# Minibinder designs against a Roseibium Gp49 family protein

Target, a Gp49 family protein from Roseibium (possibly a single domain): MRANEGEVDQMIEREIFHHYPGSTVVGCVLVTGFGYQAHGFSIAGDPDGFDLERGMEIARRNARCRLNGLEAYCRLKEKVEIR

Starting minibinder: GRTYALTLEPEDPDGWYPVHVQEVGPAEDDEDLLLVLIDTDDPAERARRIRLGRQFARVFSIRPRIVDV

A model of the two together, with the target as the first chain:
């Protein structure tokens, strides 16, 4: 089984979202069981028609992508160290 | 302080920009610095990204600086 989207999702214990007042900035924090917190952000170009659910989806994807990249890095590093 | 680089990924179809922020080094003084990196020649898009970058900087109380790359 490849280290991929499903494996990263199993690491996530909590998703925290915040819409910053007076802005279109939305943040997401993905909290893992091993003490790491991945942060993602999104911002809407036009405040008219602001869709919070969409902003949250983009921020979550952004944070998840960073966590996925870190996991892939650790897998590759472990393979090199094993010989 | 610290220096951060902010890049906006291309706007998605629903008008949202994913935001990437990365610490890139020290700042010259005691205050943090946010470099808003602009990689477009389109004047309208450039103006929009400047506005959004400054909005981000305001939210986090970081001094912005616009950088064309």
């Amino acid at each position: 089984m490849r280290a991929n989207e499903g494996e990263v999702d199993q690491m996530i214990e909590r998703e925290i979202f915040h819409h910053y007042p007076g802005s279109t900035v939305v943040g997401c924090v993905l909290v893992t069981g091993f003490g790491y917190q991945a942060h993602g952000f999104s911002i809407a170009g036009d405040p008219d028609g602001f869709d919070l659910e969409r902003g949250m989806e983009i921020a979550r994807r952004n944070a998840r992508c960073r966590l996925n990249g870190l996991e892939a890095y650790c897998r590759l590093k472990e393979k090199v160290e094993i010989r | 302080g610290r220096t951060y680089a902010l890049t906006l990924e291309p706007e998605d179809p629903d008008g949202w920009y994913p935001v990437h922020v990365q610490e890139v080094g020290p700042a010259e003084d005691d205050e943090d610095l946010l470099l808003v990196l602009i990689d477009t020649d389109d004047p309208a898009e450039r103006a929009r990204r400047i506005r959004l970058g400054r909005q981000f900087a305001r939210v986090f109380s970081i001094r912005p600086r616009i950088v064309d790359v």

Every structure and binding outcome here was predicted by computation, and none was measured.

## The paired strand and the neighbouring helix

Design 1 made the binder swaps Leu8Phe + Tyr17Ser + Arg48Gln and was predicted to bind far worse than the starting design, which remained the reference. Ser17 kept the backbone hydrogen bond to target Ile43 but lost the tyrosine's packing against target Gly45, and binder Val19 lost contact with target Ser42. Closer contact between binder Phe8 and target Ile43 apparently did not compensate.

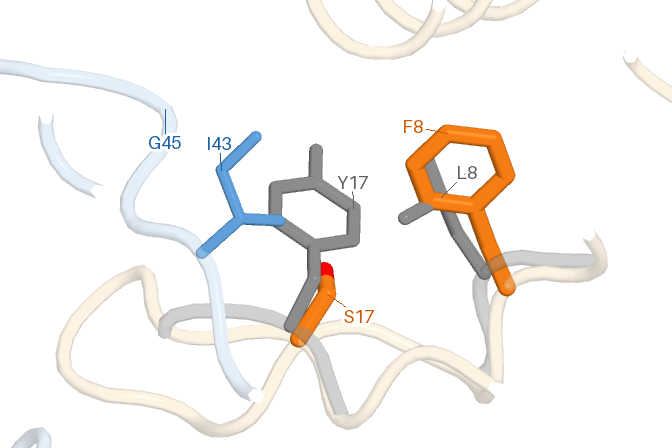
Binder swaps Tyr17Ser and Leu8Phe by target Ile43 and Gly45, with old side chains in gray, new ones in orange and target residues in blue. Dashes in these pictures mark polar contacts in a single prediction; some don't hold up in repeat predictions, and the text doesn't count them.

With Gly15Ile + Gln55His + Val59Met in design 2, predicted affinity fell steeply. The binder could not be placed reliably, so only the old contacts offered clues. Its Gly15 had formed a backbone hydrogen bond with target Gly45, while its Gln55 and Val59 had rested on target Ser23 and Tyr20, respectively. Glycine allows backbone shapes that isoleucine resists, which may have mattered.

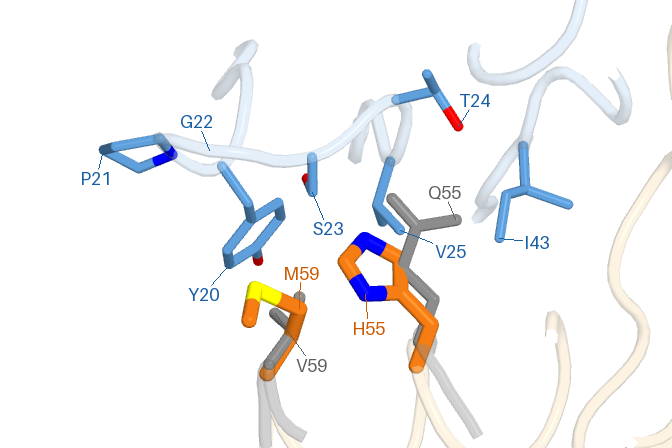
Binder swaps Gln55His and Val59Met near target Tyr20, Ser23, Thr24, Val25 and Ile43.

Design 3, Asp12Glu + Pro18His + Val59Tyr, came out far behind in the prediction. Binder Glu12 lost the salt bridge to target Arg54, although neighbouring Glu11 took it up. Binder Tyr59 still met target Tyr20 but no longer target Val25, perhaps because the ring fitted poorly where a small valine had sat. His18, like the proline it replaced, lay against target Ile58.

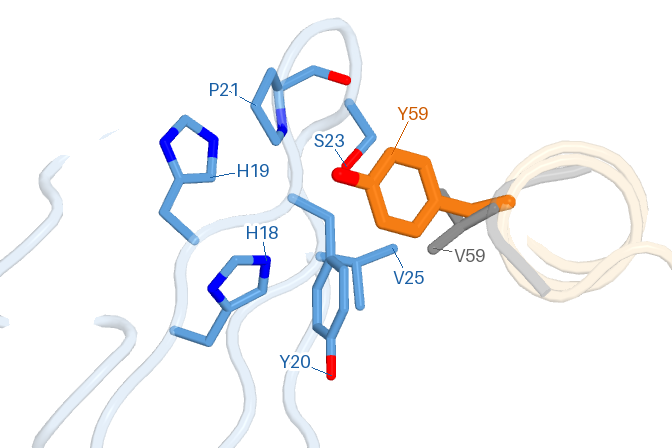
The binder's Val59Tyr swap beside target Tyr20, Ser23 and Val25.

Design 4 combined His20Asp + Gln22Asp + Gln55Glu and was predicted to bind better, becoming the reference with all three swaps carried forward. Binder position 20 moved its hydrogen bond from target Arg66 to target Asn62, and the previously idle position 22 formed a salt bridge with that arginine. Binder Glu55 kept the glutamine's packing and its bond to the backbone of target Thr24, and added a hydrogen bond to the threonine side chain. Carboxylates plausibly suited these donors, though no swap was tested alone.

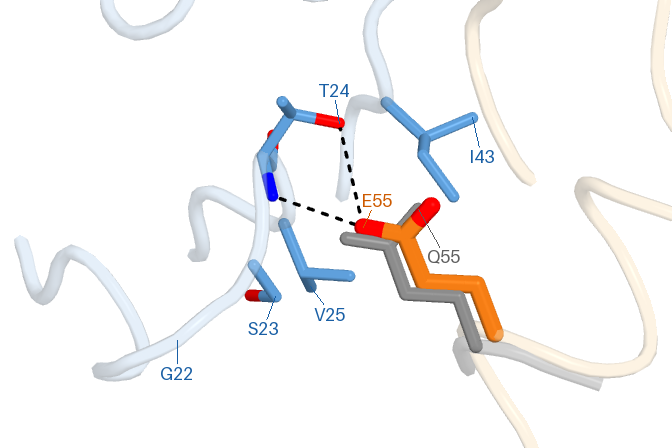
Gln55Glu on the binder, with target Ser23, Thr24, Val25 and Ile43.

## The aromatic contacts

Trp16Tyr + Tyr17Phe + Phe60Met left predicted affinity about level in design 5, and the reference stood. Binder Tyr16 lost the tryptophan's reach to target Val26, Ser42 and Ile43 but hydrogen-bonded to the backbone of target Asp51. Binder Phe17 preserved the old contacts, and Met60 still covered target Tyr20 and Phe41, suggesting that a flexible hydrophobic chain could replace that ring. Binder Glu55 lost its bonds to target Thr24 without a net penalty.

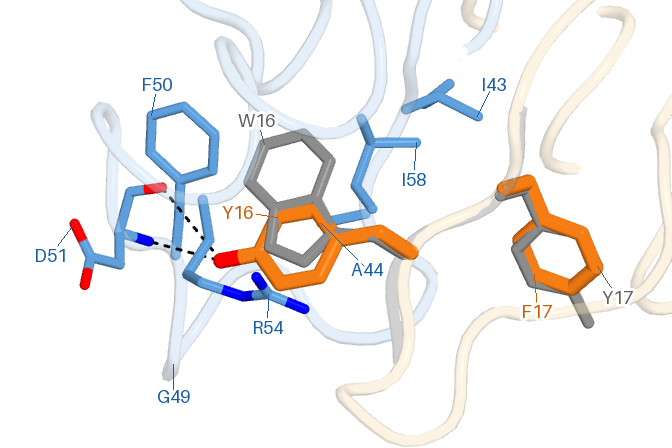
Binder swaps Trp16Tyr and Tyr17Phe among target Ile43, Phe50, Asp51, Arg54 and Ile58.

Design 6, Tyr17His + Glu55Pro + Phe60Tyr, was predicted to bind much worse. No trustworthy pose emerged. Proline lacks the backbone NH that a helix needs, so it may have distorted the binder helix as well as removing the side chain that bonded to target Thr24. The other swaps made the rings facing target Gly45 and Phe41 more polar and could also have contributed.

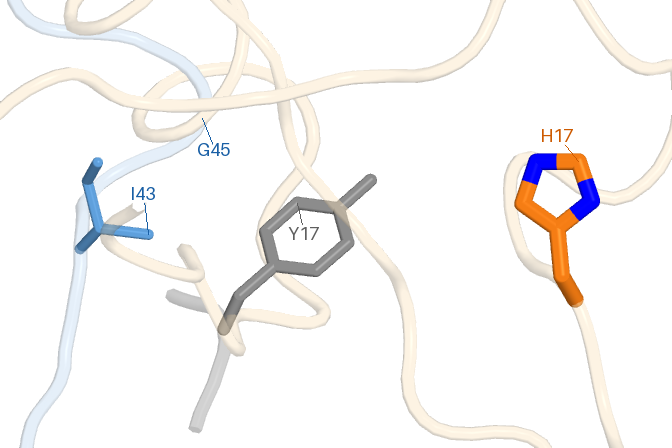
Binder swap Tyr17His, laid onto the reference pose, with target Ile43 and Gly45.

Predicted affinity fell for design 7, Trp16Tyr + Tyr17Leu + Phe60Leu. Binder Leu17 no longer lay against target Gly45, and binder Leu60 reached target Tyr20 but not Phe41. Design 5 had tolerated the same Tyr16 and the same lost bonds to target Thr24, so one or both leucines were the likelier cause, probably through less complete packing.

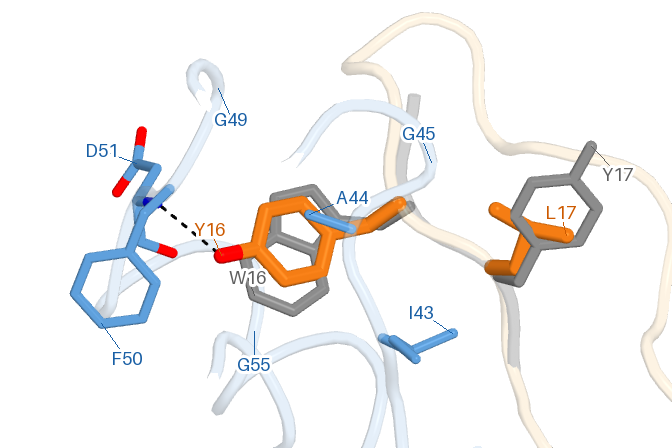
Trp16Tyr and Tyr17Leu on the binder, near target Ile43, Gly45, Phe50 and Asp51.

## The polar contacts and the middle of the strand

Design 8 carried Asp20Lys + Asp22Gln + Glu55Val and came out well behind in the prediction. The binder lost its side-chain hydrogen bond to target Asn62, its salt bridge to target Arg66 and its bonds to target Thr24, with Val55 touching only target Ile43. Valine has no polar group to offer, and lysine may have been unwelcome beside the target's arginine-rich helix.

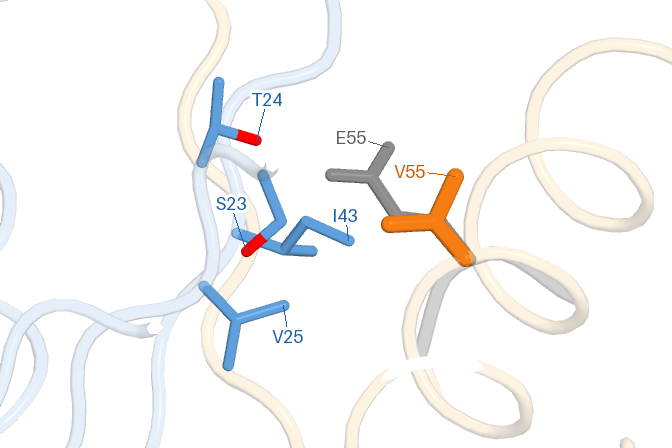
The binder's Glu55Val swap facing target Ser23, Thr24, Val25 and Ile43.

Design 9, Asp22Glu + Ala27Ser + Thr40Val, was predicted to bind about as well as the reference and was not kept. Binder Glu22 only grazed target Arg66, where aspartate had made a salt bridge, and the two loop positions had no stable target contact before or after. That salt bridge therefore seemed dispensable.

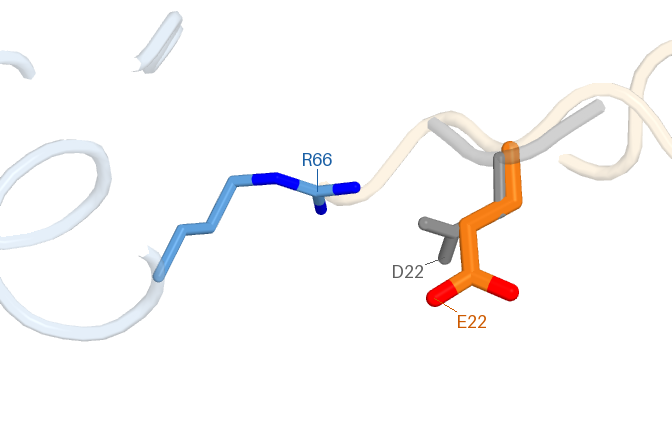
Binder swap Asp22Glu with target Arg66.

Tyr17Trp + Leu52Met + Glu55His brought a large fall in predicted affinity in design 10. Binder Met52 kept the leucine's contacts with target Ile43 and Gly45, but Trp17 lost its packing on that glycine. Binder His55 still hydrogen-bonded to the side chain of target Thr24, yet lost that residue's backbone and target Ile43. Either new ring may have been a poor fit for its site.

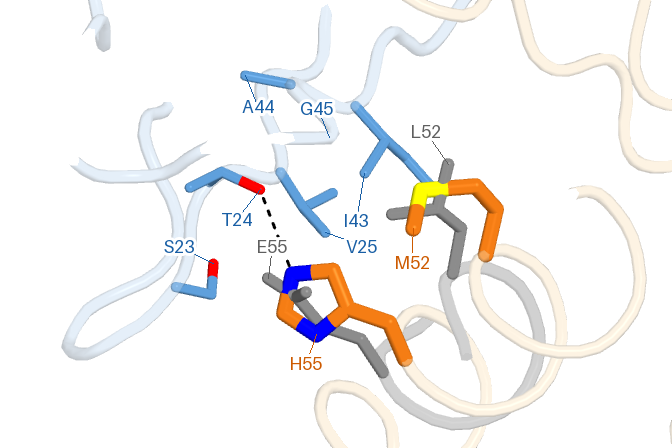
Binder swaps Glu55His and Leu52Met beside target Ser23, Thr24, Ile43 and Gly45.

Design 11, Val19Asn + Val21Glu + Glu55Ser, was predicted to bind far worse. Its position on the target was too uncertain to read contacts from. In the reference, binder Val19 had paired with the backbone of target Phe41 and nestled against target Phe41, Ser42 and Ile43. Asparagine is polar and favors strands less than valine does, while serine at binder position 55 was probably too short to replace glutamate.

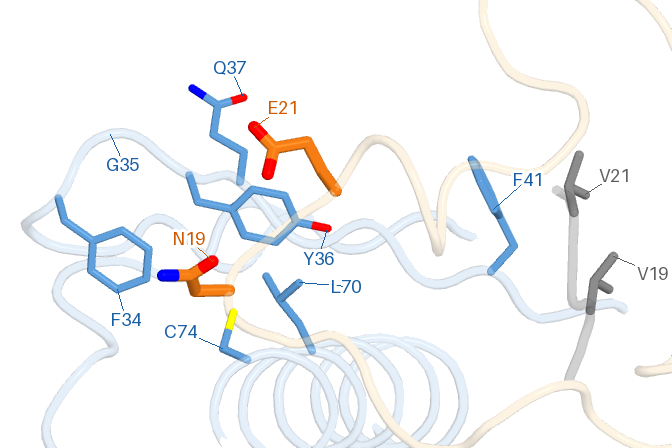
Binder swaps Val19Asn and Val21Glu, laid onto the reference pose, with target Phe34, Tyr36, Phe41 and Leu70.

## Around target Ile43 and Arg66

With Trp16His + Asp22Trp + Leu52Trp, design 12 came out behind in the prediction. Binder His16 bonded to the backbone of target Asp51 but covered less surface, losing target Val26, Ile43 and Ile58 among others. Binder Trp22 made no lasting contact. Trp52 kept the leucine's packing partners, but its binder neighbour Arg51 lost a hydrogen bond to target Gly45. These losses could not be separated.

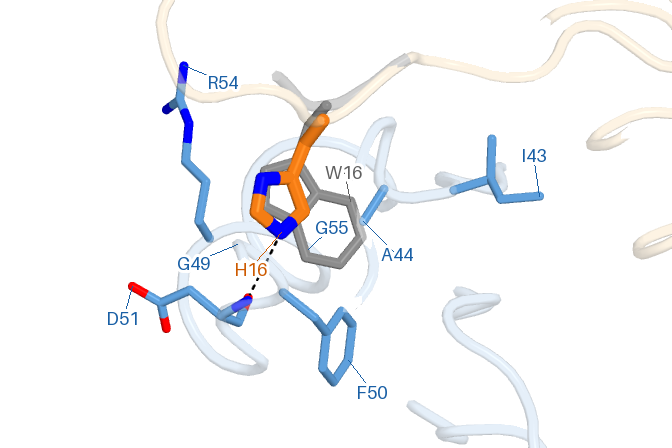
Trp16His on the binder, amid target Ile43, Ala44, Phe50, Asp51 and Arg54.

Predicted affinity dropped sharply in design 13, Tyr17Gln + Val21Ile + Phe56Leu. Binder Gln17 leaned on target Ile43 instead of Gly45, and binder Leu56 traded target Phe41 for Ile43. Position 21 still only brushed target Arg66. Binder Leu52 and Glu55 also shed contacts, suggesting that the helix sat less snugly without the two aromatic rings.

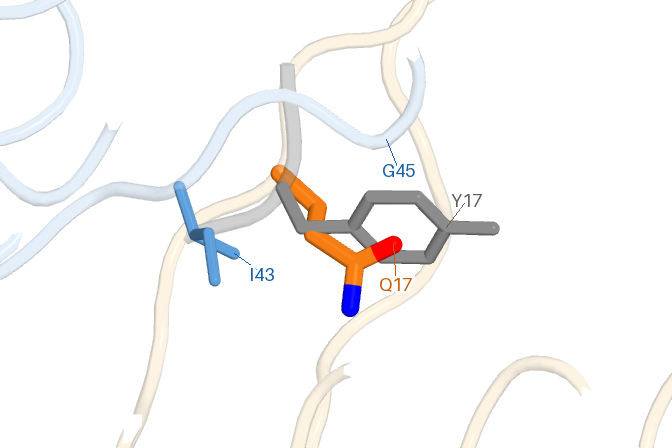
The binder's Tyr17Gln swap next to target Ile43 and Gly45.

Design 14 introduced Asp12Phe + Val21Ala + Asp22Phe and was predicted to bind much worse. None of the new side chains held a target contact. Binder Asp12 had bridged to target Arg54 and Arg61, and binder Asp22 to target Arg66. Since design 9 had tolerated losing the latter bridge, the loss of charge at position 12 was a plausible cause, although Ala21 or the bulk of Phe22 could have contributed.

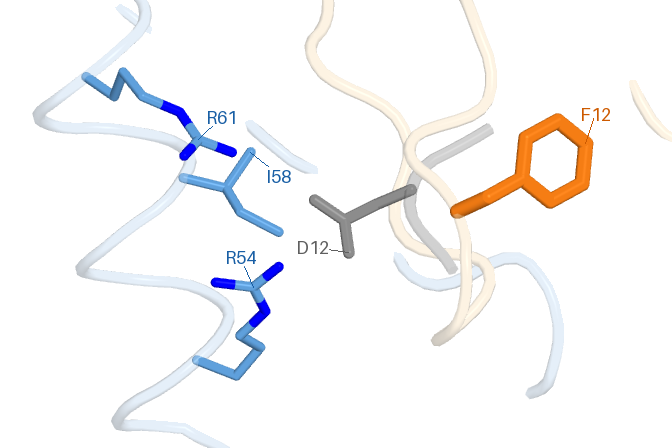
Binder swap Asp12Phe with target Arg54, Ile58 and Arg61.

Design 15, Tyr17Phe + Asp22His + Glu55Gln, trailed the reference in the prediction. Binder Phe17 and Gln55 kept the earlier contacts and added some packing. However, binder His22 did not engage target Arg66, and binder Asp20 lost its hydrogen bond to target Asn62. Removing two negative charges together may have outweighed the extra packing.

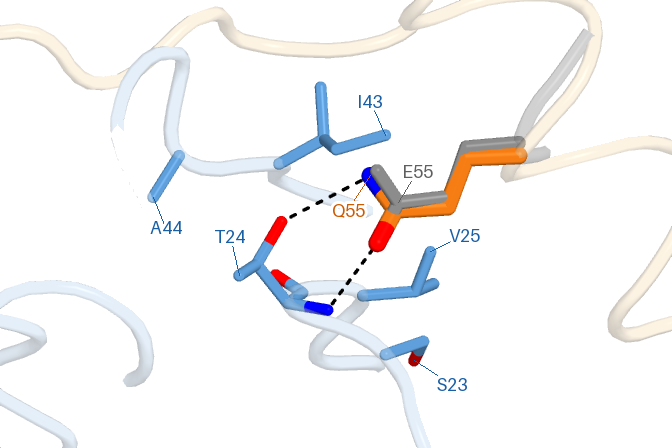
Glu55Gln on the binder, near target Ser23, Thr24, Val25 and Ile43.

Thr7Arg + Asp22Leu + Glu31Arg made little difference to predicted affinity in design 16, so design 4 remained the reference. Neither new arginine engaged the target, and binder Leu22 gave up the salt bridge to target Arg66. This supported the inference that the bridge was optional, and suggested that positive charge away from the interface was tolerated.

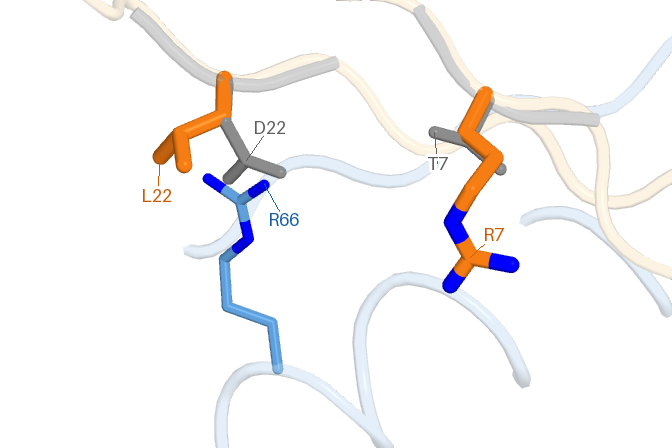
Binder swaps Asp22Leu and Thr7Arg, with target Arg66.

## The loop and strand facing the target helix

Design 17, Glu11Pro + Trp16Arg + Asp20Asn, came out roughly even in the prediction and was not carried forward. Binder Asn20 preserved the hydrogen bond to target Asn62. Binder Arg16 lay against target Ala44, Asp51, Arg54 and Ile58 and bonded to the backbone of target Gly49. Its long chain and new bond may have offset both the missing ring and the like charge of target Arg54.

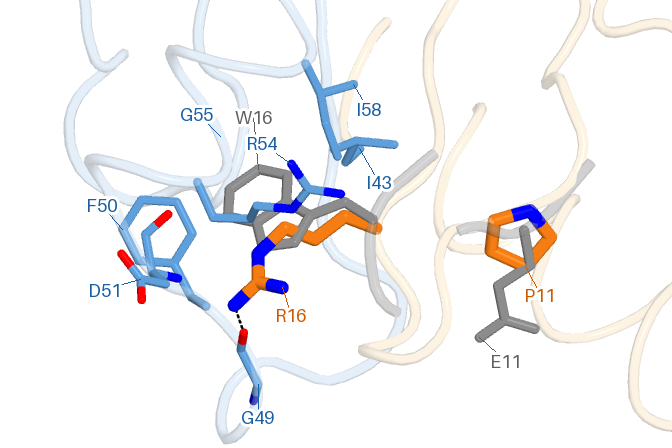
Binder swaps Trp16Arg and Glu11Pro near target Gly49, Asp51, Arg54 and Ile58.

For design 18, Asp14Trp + Glu55Ile + Val59Ser, predicted affinity fell a long way. Binder Trp14 still touched target Arg54 but could not form the aspartate's salt bridge. Binder Ile55, like valine earlier, retained only target Ile43. A new hydrogen bond from binder Ser59 to target Ser23 apparently did not make up for these lost polar contacts.

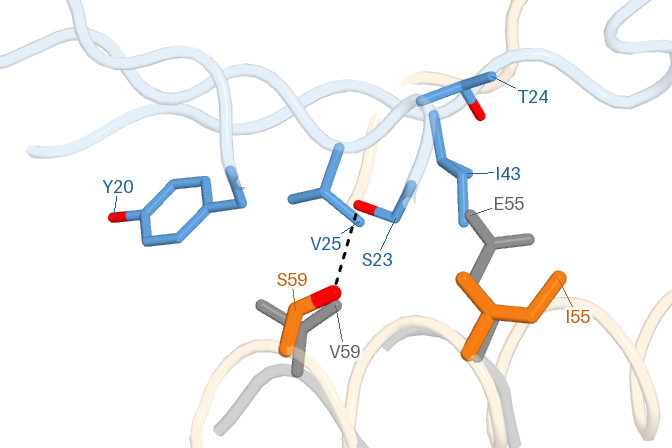
Glu55Ile and Val59Ser on the binder, beside target Tyr20, Ser23, Thr24 and Ile43.

Design 19, Tyr4Phe + Pro18Ala + Val24Ile, came out ahead in the prediction and became the reference. Only binder position 18 touched the target, where alanine kept target Asn62 and released Ile58. Binder Glu11 now lay on that isoleucine and took over Asp12's salt bridge to target Arg61. Removing proline may have relaxed the strand and its adjoining loop, but indirect effects of the other swaps could not be excluded.

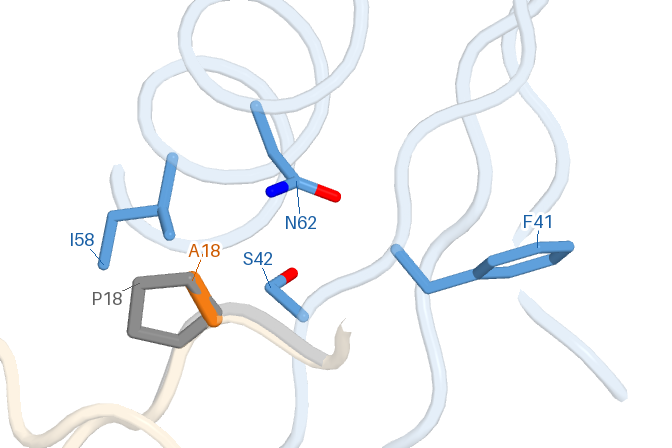
The binder's Pro18Ala swap with target Phe41, Ser42, Ile58 and Asn62.

## The whole interface

Design 19 was the best overall and was predicted to bind far better than the start. It carried Tyr4Phe + Pro18Ala + His20Asp + Gln22Asp + Val24Ile + Gln55Glu.

Its sequence: GRTFALTLEPEDPDGWYAVDVDEIGPAEDDEDLLLVLIDTDDPAERARRIRLGREFARVFSIRPRIVDV

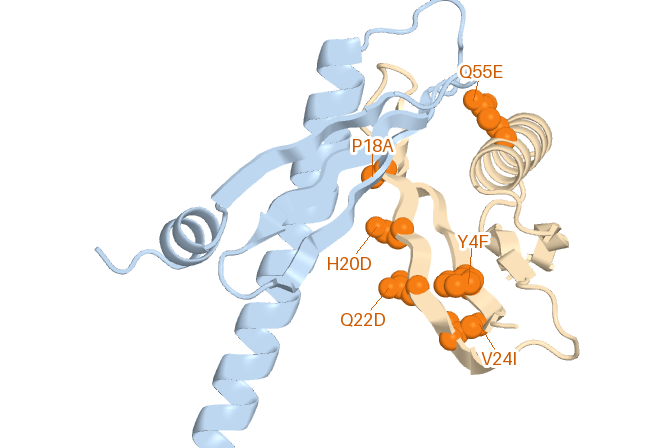
The final complex, with the target in pale blue, the binder in pale orange and side chains that differ from the start as orange spheres.

The predictions favored a binder whose Gly15, Tyr17 and Val19 paired through their backbones with target Gly45, Ile43 and Phe41. Because swaps came in groups, preferences at single positions remained inferences. Tyrosine or phenylalanine suited binder position 17, and alanine suited 18. Tryptophan at 16 gave the broadest packing, though tyrosine and arginine could be tolerated. On the binder helix, hydrophobic Leu52, Phe56, Val59 and Phe60 covered target Ile43, Val25, Tyr20 and Phe41, with methionine an option at 60.

Around this core, the predictions favored glutamate at binder position 55, reaching target Thr24, and acidic residues among 11, 12 and 14, facing target Arg54 and Arg61. Aspartate or asparagine at binder position 20 served target Asn62, while the acid at 22 appeared optional. The binder changes they disfavored were hydrophobic replacements for Asp12 or Asp14, bulk at Gly15, a polar residue at Val19, leucine in place of Phe56 or Phe60, and short, branched or cyclic side chains at 55.